# A nanobody against an ABM domain protein, mutation by mutation

The target, a bacterial ABM domain-containing protein: MEIGTIAMAVTYLIKFNVIPDQRARFLGLLEGVLDAMRSEPMFHEAILHRDPASDCRFMLYETWEDHDDVLNVQLHRPYRRAWHAALPKLLADDRDITVWQALRADRAQRKD

The starting nanobody (VHH): QVQLQESGGGLVQPGGSLRLSCAASGFTFIDIFDYWVRQAPEKGLEWVSVIYASSDETYYADSVKGRFTVSRDNAKNTLYLQMNSLKPEDAAQYYCAKMILTRRMRIKDVRGQGTQVTVSS

In silico complex, binder last:
């Protein structure tokens, strides 16, 4: 498999610092977005992480086929409007989203 | 860093108008989209409007359609919400927020502190 074909996809790294009494609402809204976006043709994968040292810190690692599609199409999806609108009241800090491209991907070899 | 400051709130009578402003300051950035939300005790947080930078498309909550207009002045880095035909149920703390691009591969959310709109009953 050539590494060049992987270079087209982009991964977003998103860290959330959630206001403690907003945690349940945050997770509900985010999970609704994640559920809806699974059917998008450009969607590859998403992994939601929690900070084992804090109930209120999370990290989302999501991969999409094309950065311009995310900026021009995905961010405009109606199912994201409630989520985007709620964020100022859910988060203690504004999100700071970075964009990455895979250079190499390795998975564990499992032995039977 | 980028900061947002809302202004233009105040007390108005039913049927009156207000224009809210949301001025951005700090590092140079490119807008992806801008939105207004409001919070009132009886309704909680409610989405009001959005404007998308790439297309200038605007969308409004059903409760404000035809009465509110969102706009942006890119030269001033300022978002506006023109509110006409105000009703008592529009009374709320209004917040602006932006999703911005600070460099080609860096996306950031930014939010303001809010401005109060009060409509006499």
């Amino acid at each position: 498999m050539e590494i060049g074909t992987i270079a087209m996809a982009v991964t977003y790294l998103i860290k959330f610092n959630v206001i403690p009494d907003q945690r349940a609402r945050f997770l509900g809204l985010l999970e609704g977005v994640l559920d809806a976006m699974r059917s998008e043709p450009m969607f590859h994968e998403a992994i939601l992480h929690r900070d084992p040292a804090s109930d209120c810190r999370f990290m989302l690692y999501e991969t999409w086929e094309d950065h311009d599609d995310v900026l021009n199409v995905q961010l405009h999806r109606p199912y994201r409007r409630a989520w985007h609108a709620a964020l100022p009241k859910l988060l203690a800090d504004d999100r700071d989203i970075t964009v990455w491209q895979a250079l190499r991907a390795d998975r564990a070899q499992r032995k039977d | 860093q980028v900061q947002l400051q809302e202004s233009g709130g105040g007390l108005v009578q039913p049927g009156g108008s207000l224009r809210l402003s949301c001025a951005a300051s700090g590092f140079t950035f490119i807008d992806i989209f801008d939105y207004w939300v409001r919070q009132a005790p009886e309704k909680g947080l409610e989405w009001v409007s959005v404007i998308y930078a790439s297309s200038d498309e605007t969308y409004y909550a059903d409760s404000v359609k035809g009465r509110f207009t969102v706009s942006r002045d890119n030269a001033k880095n300022t978002l506006y919400l023109q509110m006409n035909s105000l009703k008592p149920e529009d009374a709320a703390q209004y917040y602006c927020a932006k999703m911005i691009l600070t460099r080609r591969m860096r996306i950031k959310d930014v939010r303001g502190q809010g401005t109060q709109v009060t409509v006499s009953s």

The site has a helical part, including target L75, H76, R81 and H84, and a strand, D96 to V99, preceded by loop residues D94 and R95. The nanobody's CDR1 and CDR2 loops and its framework meet the helices, while CDR3 pairs with the strand. Numbering runs sequentially along each chain, without an antibody scheme.

All structures and binding effects here are computed predictions, not experimental measurements. Each variant mutates the parent, the best nanobody so far.

## CDR3 on the strand, CDR1 on the helices

Q: What comes of F to Y at position 29 with I to F at position 107?

A: The variant is predicted to bind more weakly. Binder F29 has no lasting target contact, while I107 rests against target Y12 and I97 and forms a backbone hydrogen bond with I97. The variant cannot be placed reliably, so its contacts are unknown.

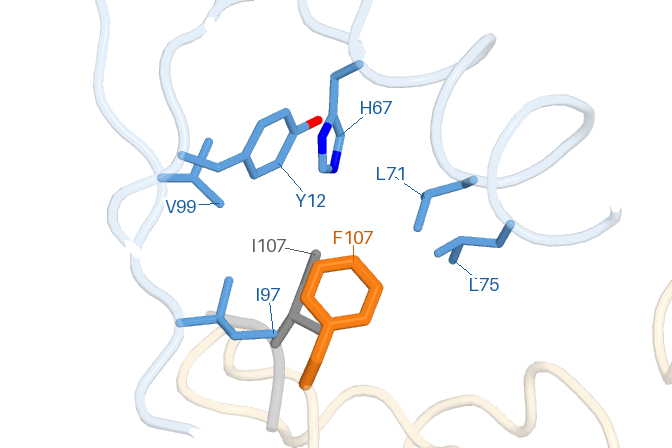
I to F at position 107 near target Y12, I97 and V99, with the old side chain gray, the new one orange and target residues blue. Each close-up shows one of several predicted models, with close polar atoms joined by dashes; only those that persist from model to model count as bonds in the text.

Q: What about Y to E at position 35 and V to E at position 110?

A: Predicted affinity decreases. Binder Y35 lies against target H84, A85 and P88, while V110 only grazes target D94. No clear pose emerges, but glutamate may suit neither a largely nonpolar patch nor an acidic neighbor.

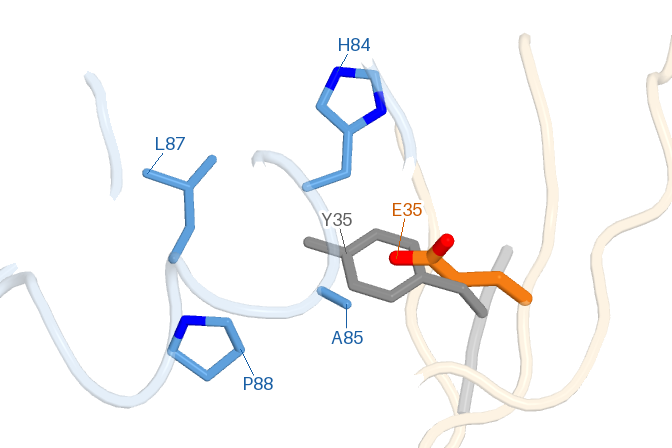
Y to E at position 35, with target H84, A85 and P88.

Q: How do I to L at position 32 and M to D at position 105 fare?

A: Predicted affinity decreases sharply. Binder I32 touches target L75, and M105 touches target H67 and V99. The new arrangement is uncertain, though a short, charged aspartate is plausibly a poor substitute for methionine's nonpolar reach.

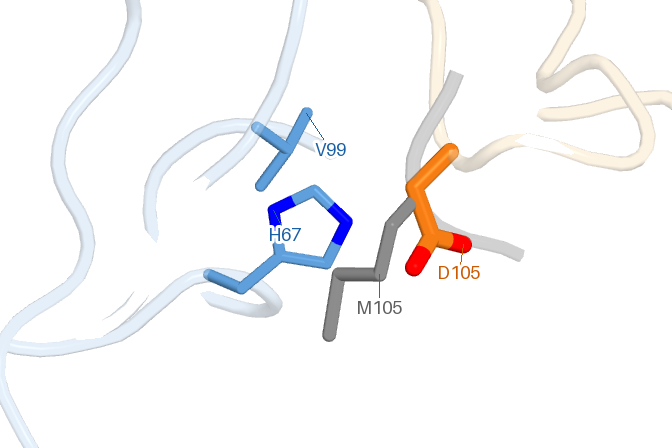
M to D at position 105, with target H67 and V99.

Q: What follows from R to S at position 106 and I to D at position 107?

A: This variant is predicted to bind much more weakly, with no dependable pose. Serine cannot keep binder R106's salt bridge to target D96, and aspartate would put charge where I107 meets target Y12 and I97. Either could contribute.

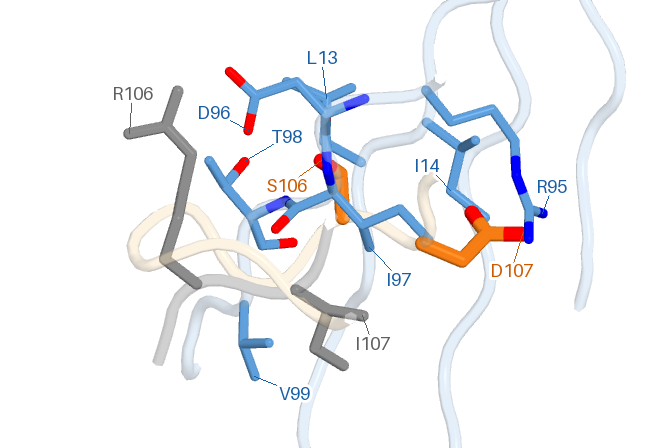
R to S at position 106 and I to D at position 107, overlaid on the parent's pose near target D96, I97 and T98.

Q: And M to V at position 105 with I to Y at position 107?

A: Predicted affinity decreases greatly, and the geometry is unresolved. Valine may fall short of target H67 and V99, which methionine reaches, while tyrosine brings bulk and a hydroxyl to the contact with target Y12 and I97.

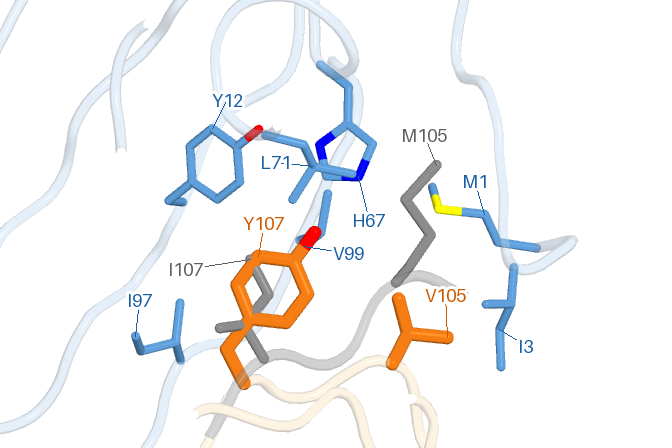
M to V at position 105 and I to Y at position 107, with target Y12, H67, I97 and V99.

Q: What do F to R at position 33 and M to F at position 99 do?

A: The nanobody is predicted to bind far more weakly. In the parent, F33 leans on target H84 and M99 on target L75. Arginine might be unwelcome near target R80 and R81, but no reliable pose confirms this.

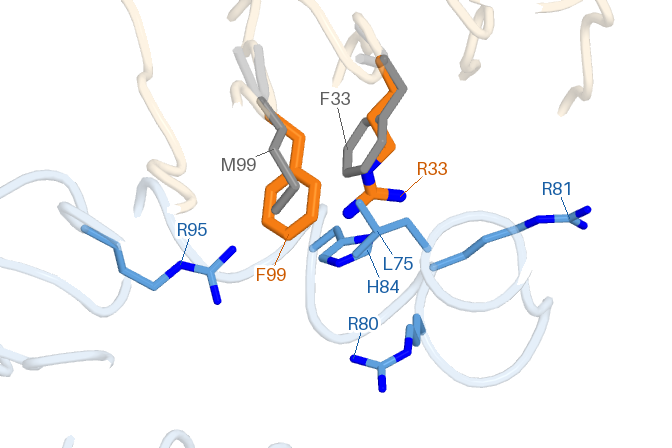
F to R at position 33 and M to F at position 99, overlaid on the parent's pose near target L75, R80, R81 and H84.

Q: What if M to F at position 99 accompanies F to Y at position 29?

A: Predicted affinity again decreases steeply. Of the original residues, only binder M99 has a steady partner, target L75. A rigid ring may fit these surroundings less easily than flexible methionine, although the variant's placement is uncertain.

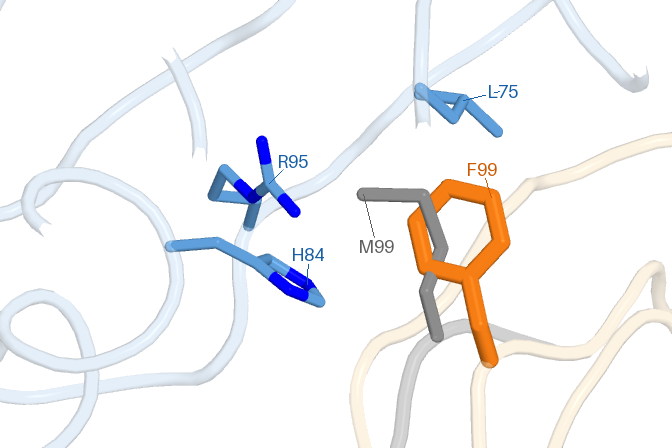
M to F at position 99, with target L75, H84 and R95.

Q: How about F to W at position 33 and K to R at position 108?

A: The variant is predicted to bind much more weakly. Binder F33 contacts target H84, and K108 just brushes target R95 and D96. Both mutations preserve chemical character, and without a trustworthy pose the contacts do not explain the loss.

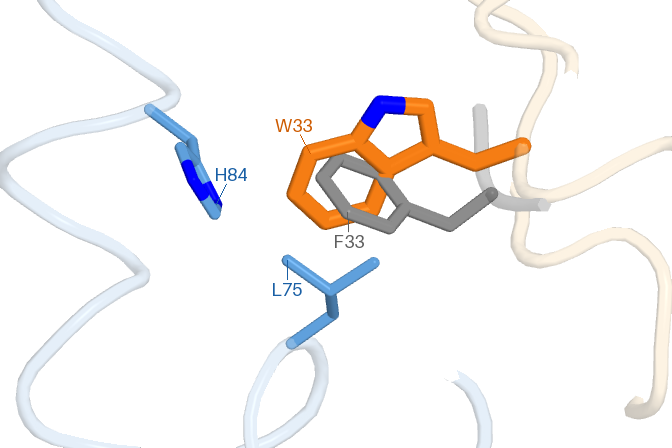
F to W at position 33, with target L75 and H84.

Q: What happens with M to E at position 99 and M to V at position 105?

A: There is a large decrease in predicted affinity. The binder's methionines cover target L75, H67 and V99. Adding charge at one and shortening the other may erode that packing, though the new contacts cannot be assigned.

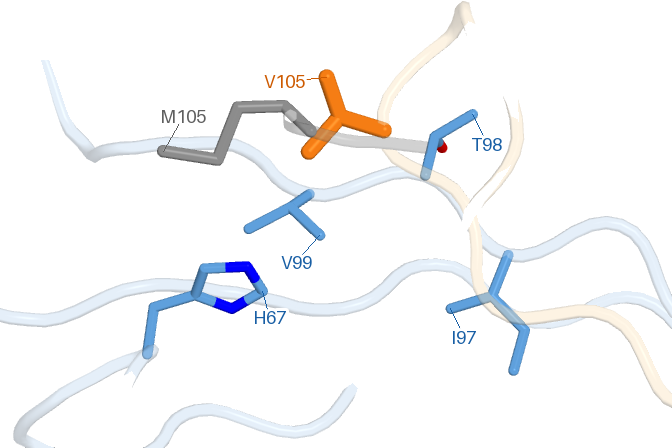
M to V at position 105, overlaid on the parent's pose near target H67 and V99.

## CDR2 and the target's charged loop

Q: What is the effect of Y to S at position 52 with R to Y at position 104?

A: Predicted affinity decreases sharply. Binder Y52 sits against target H76, whereas R104 scarcely reaches target H67. Serine would probably give up the ring's contact, but the complex is too uncertain to tell.

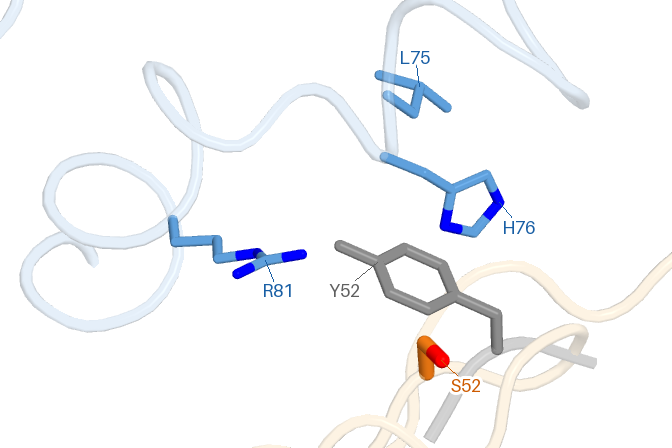
Y to S at position 52, with target L75, H76 and R81.

Q: And Y to F at position 52 with D to S at position 109?

A: This variant is predicted to bind far more weakly and has no settled pose. Phenylalanine retains a ring for target H76, but serine cannot reproduce binder D109's salt bridge to target R95, one possible cause.

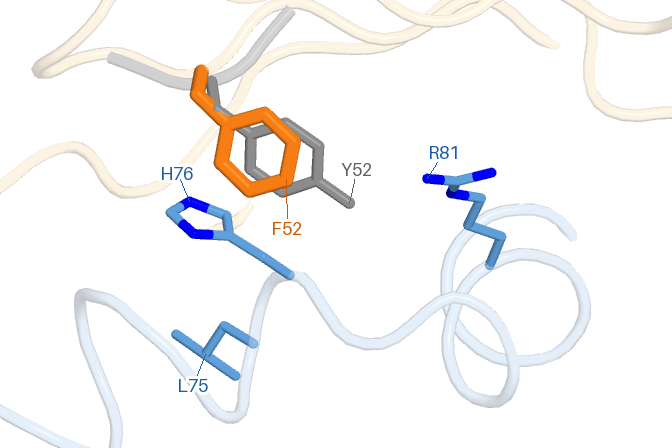
Y to F at position 52, overlaid on the parent's pose near target L75, H76 and R81.

Q: How do F to W at position 33 and D to A at position 109 fare?

A: Predicted affinity decreases greatly, so the starting nanobody remains the parent. The ring facing target H84 grows, and the charge paired with target R95 disappears. With no reliable structure, neither can be singled out.

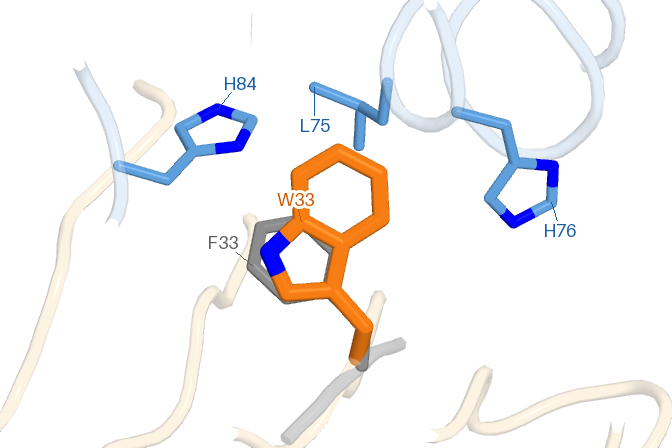
F to W at position 33, overlaid on the parent's pose near target L75, H76 and H84.

## Between the helices and the strand

Q: What comes of M to F at position 99 together with I to F at position 107?

A: The variant is predicted to bind much more tightly and becomes the parent. Binder F99 keeps methionine's contact with target L75 and adds R95 and I97. Binder F107 retains target Y12 and I97 and extends to H67, L71, L75 and V99, so both rings link helix and strand.

The pose shifts. Binder R106 now hydrogen bonds to the backbone of target I97, position 107 no longer does, and binder R111 loses its salt bridge to target D94. Each phenylalanine appears in an earlier losing variant with a different companion mutation, which suggests that the rings fit best as a pair.

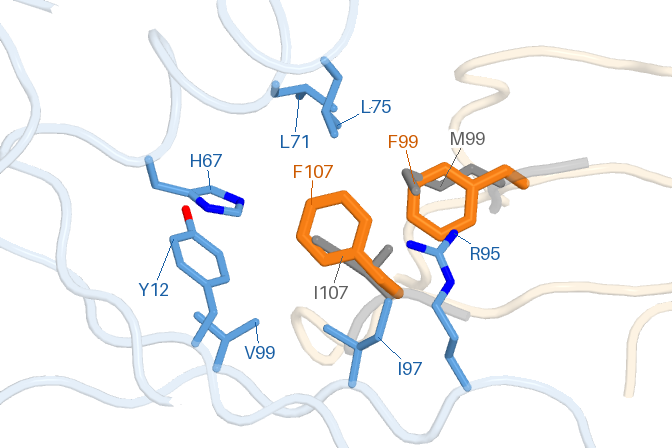
M to F at position 99 and I to F at position 107, with target Y12, H67, L71, L75, R95, I97 and V99.

Q: What do Y to W at position 59 and F to Y at position 99 do to this parent?

A: Predicted affinity decreases steeply. Binder W59 still touches target R81 but lacks tyrosine's hydrogen bond to it. Binder Y99 hydrogen bonds to target R95 in place of packing against L75, R95 and I97. The pose moves, and framework V37 and L45 leave target P88. The added hydroxyl may disrupt a nonpolar fit, though W59 could share the blame.

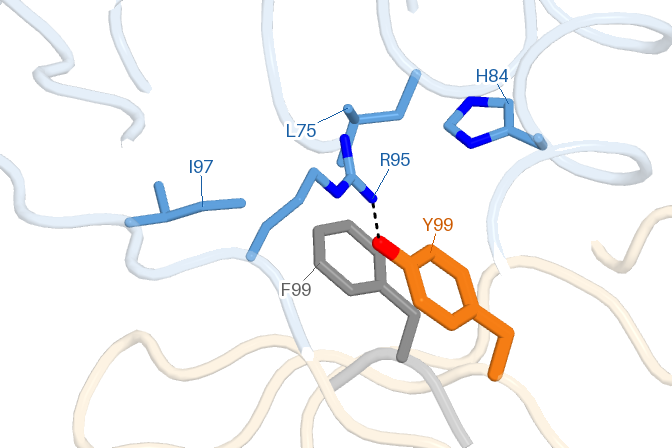
F to Y at position 99, with target L75, H84, R95 and I97.

## The salt bridges of CDR3

Q: What about R to M at position 106 and D to Y at position 109?

A: The nanobody is predicted to bind far more weakly. In the parent, R106 pairs with target D96 and D109 with target R95. The variant cannot be positioned with confidence, but losing both charges, or crowding the loop with tyrosine, could account for the result.

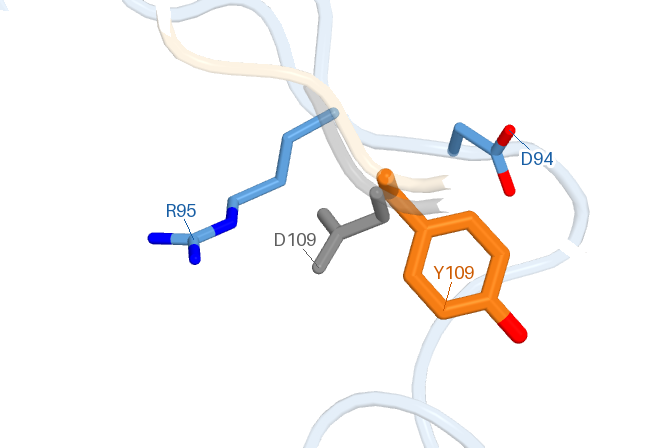
D to Y at position 109, with target D94 and R95.

Q: What follows from S to Q at position 54 and R to S at position 106?

A: Predicted affinity is essentially unchanged, and the parent stays. Binder position 54 trades a hydrogen bond to target H76 for a glancing contact with N72. Binder S106 only skims target I97 and V99, giving up the D96 salt bridge and the I97 hydrogen bond. Arginine thus seems dispensable here, which casts more suspicion on D107 and Y109 in the earlier variants that remove it.

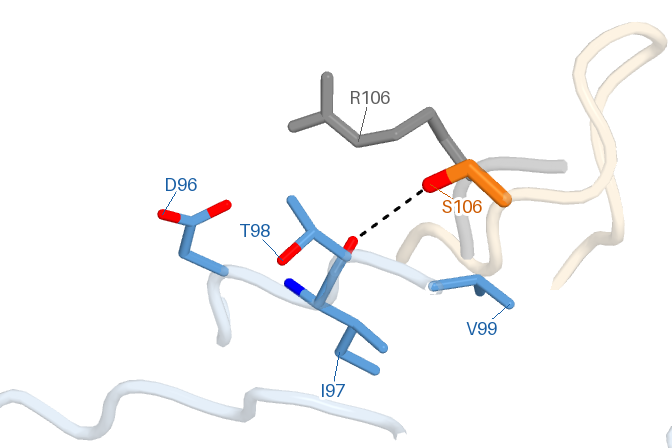
R to S at position 106, with target D96, I97, T98 and V99.

## CDR1 and the helical face

Q: How do F to Y at position 29 and F to W at position 33 fare?

A: Predicted affinity increases, and both mutations pass into the new parent. Binder position 29 still has no steady contact. Binder W33 keeps target H84 and also reaches L75, while binder S54 loses its hydrogen bond to target H76. The larger ring is the likelier contributor, though it is not tested alone. Its earlier losses may reflect different companion mutations or the absence of F99 and F107.

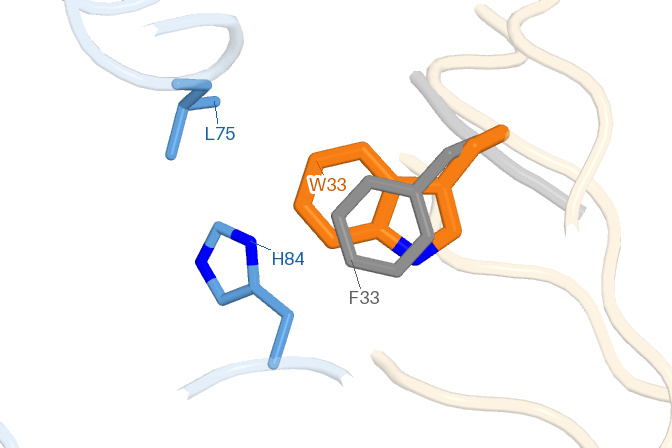
F to W at position 33, with target L75 and H84.

Q: What happens with W to T at position 33 and Y to L at position 35?

A: The variant is predicted to bind much more weakly and is dropped. Binder T33 loses tryptophan's hold on target L75 and H84, while position 35 merely swaps a faint touch on target P88 for one on H84. The pose shifts, and binder F107 parts from target L75, suggesting that the large ring also supports nearby packing.

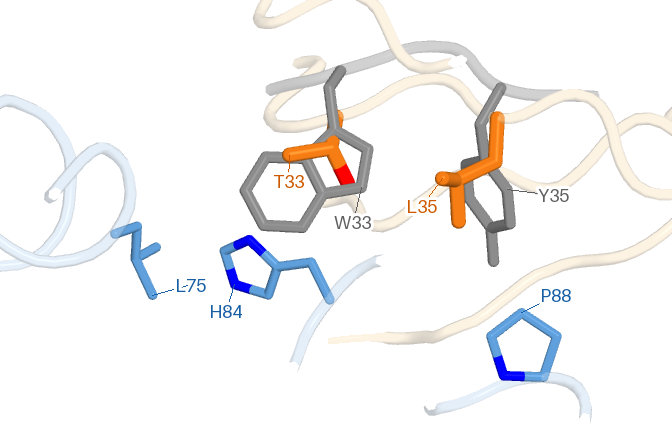
W to T at position 33 and Y to L at position 35, with target L75, H84 and P88.

## What this target wants

The best design overall: QVQLQESGGGLVQPGGSLRLSCAASGFTYIDIWDYWVRQAPEKGLEWVSVIYASSDETYYADSVKGRFTVSRDNAKNTLYLQMNSLKPEDAAQYYCAKFILTRRMRFKDVRGQGTQVTVSS

It carries F to Y at position 29, F to W at position 33, M to F at position 99 and I to F at position 107. It is predicted to bind much more tightly than the start, with a confidently modelled interface.

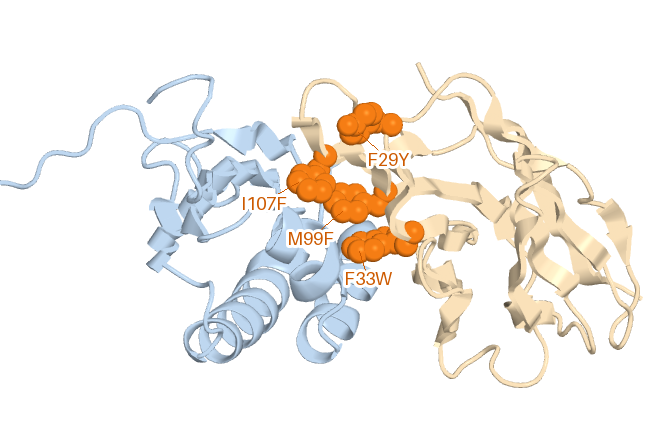
The whole final complex, with the target pale blue, the binder pale orange and side chains that differ from the start as orange spheres.

The predictions favor aromatic side chains converging on target L75: phenylalanines together at binder positions 99 and 107, both also reaching target I97, and, alongside that pair, tryptophan at 33 spanning to target H84.

Around them, they favor keeping binder M105's long nonpolar chain against target H67 and V99, Y52's ring against target H76, Y59's hydrogen bond to target R81, and D109's charge opposite target R95. Binder positions 54 and 106 appear more forgiving.

They disfavor acidic residues at binder positions 99, 105 and 107, tyrosine at 99 or 107, a small or charged residue at 33, and removing the acid at 109. Because the mutations all come in pairs, each single-position preference remains an inference.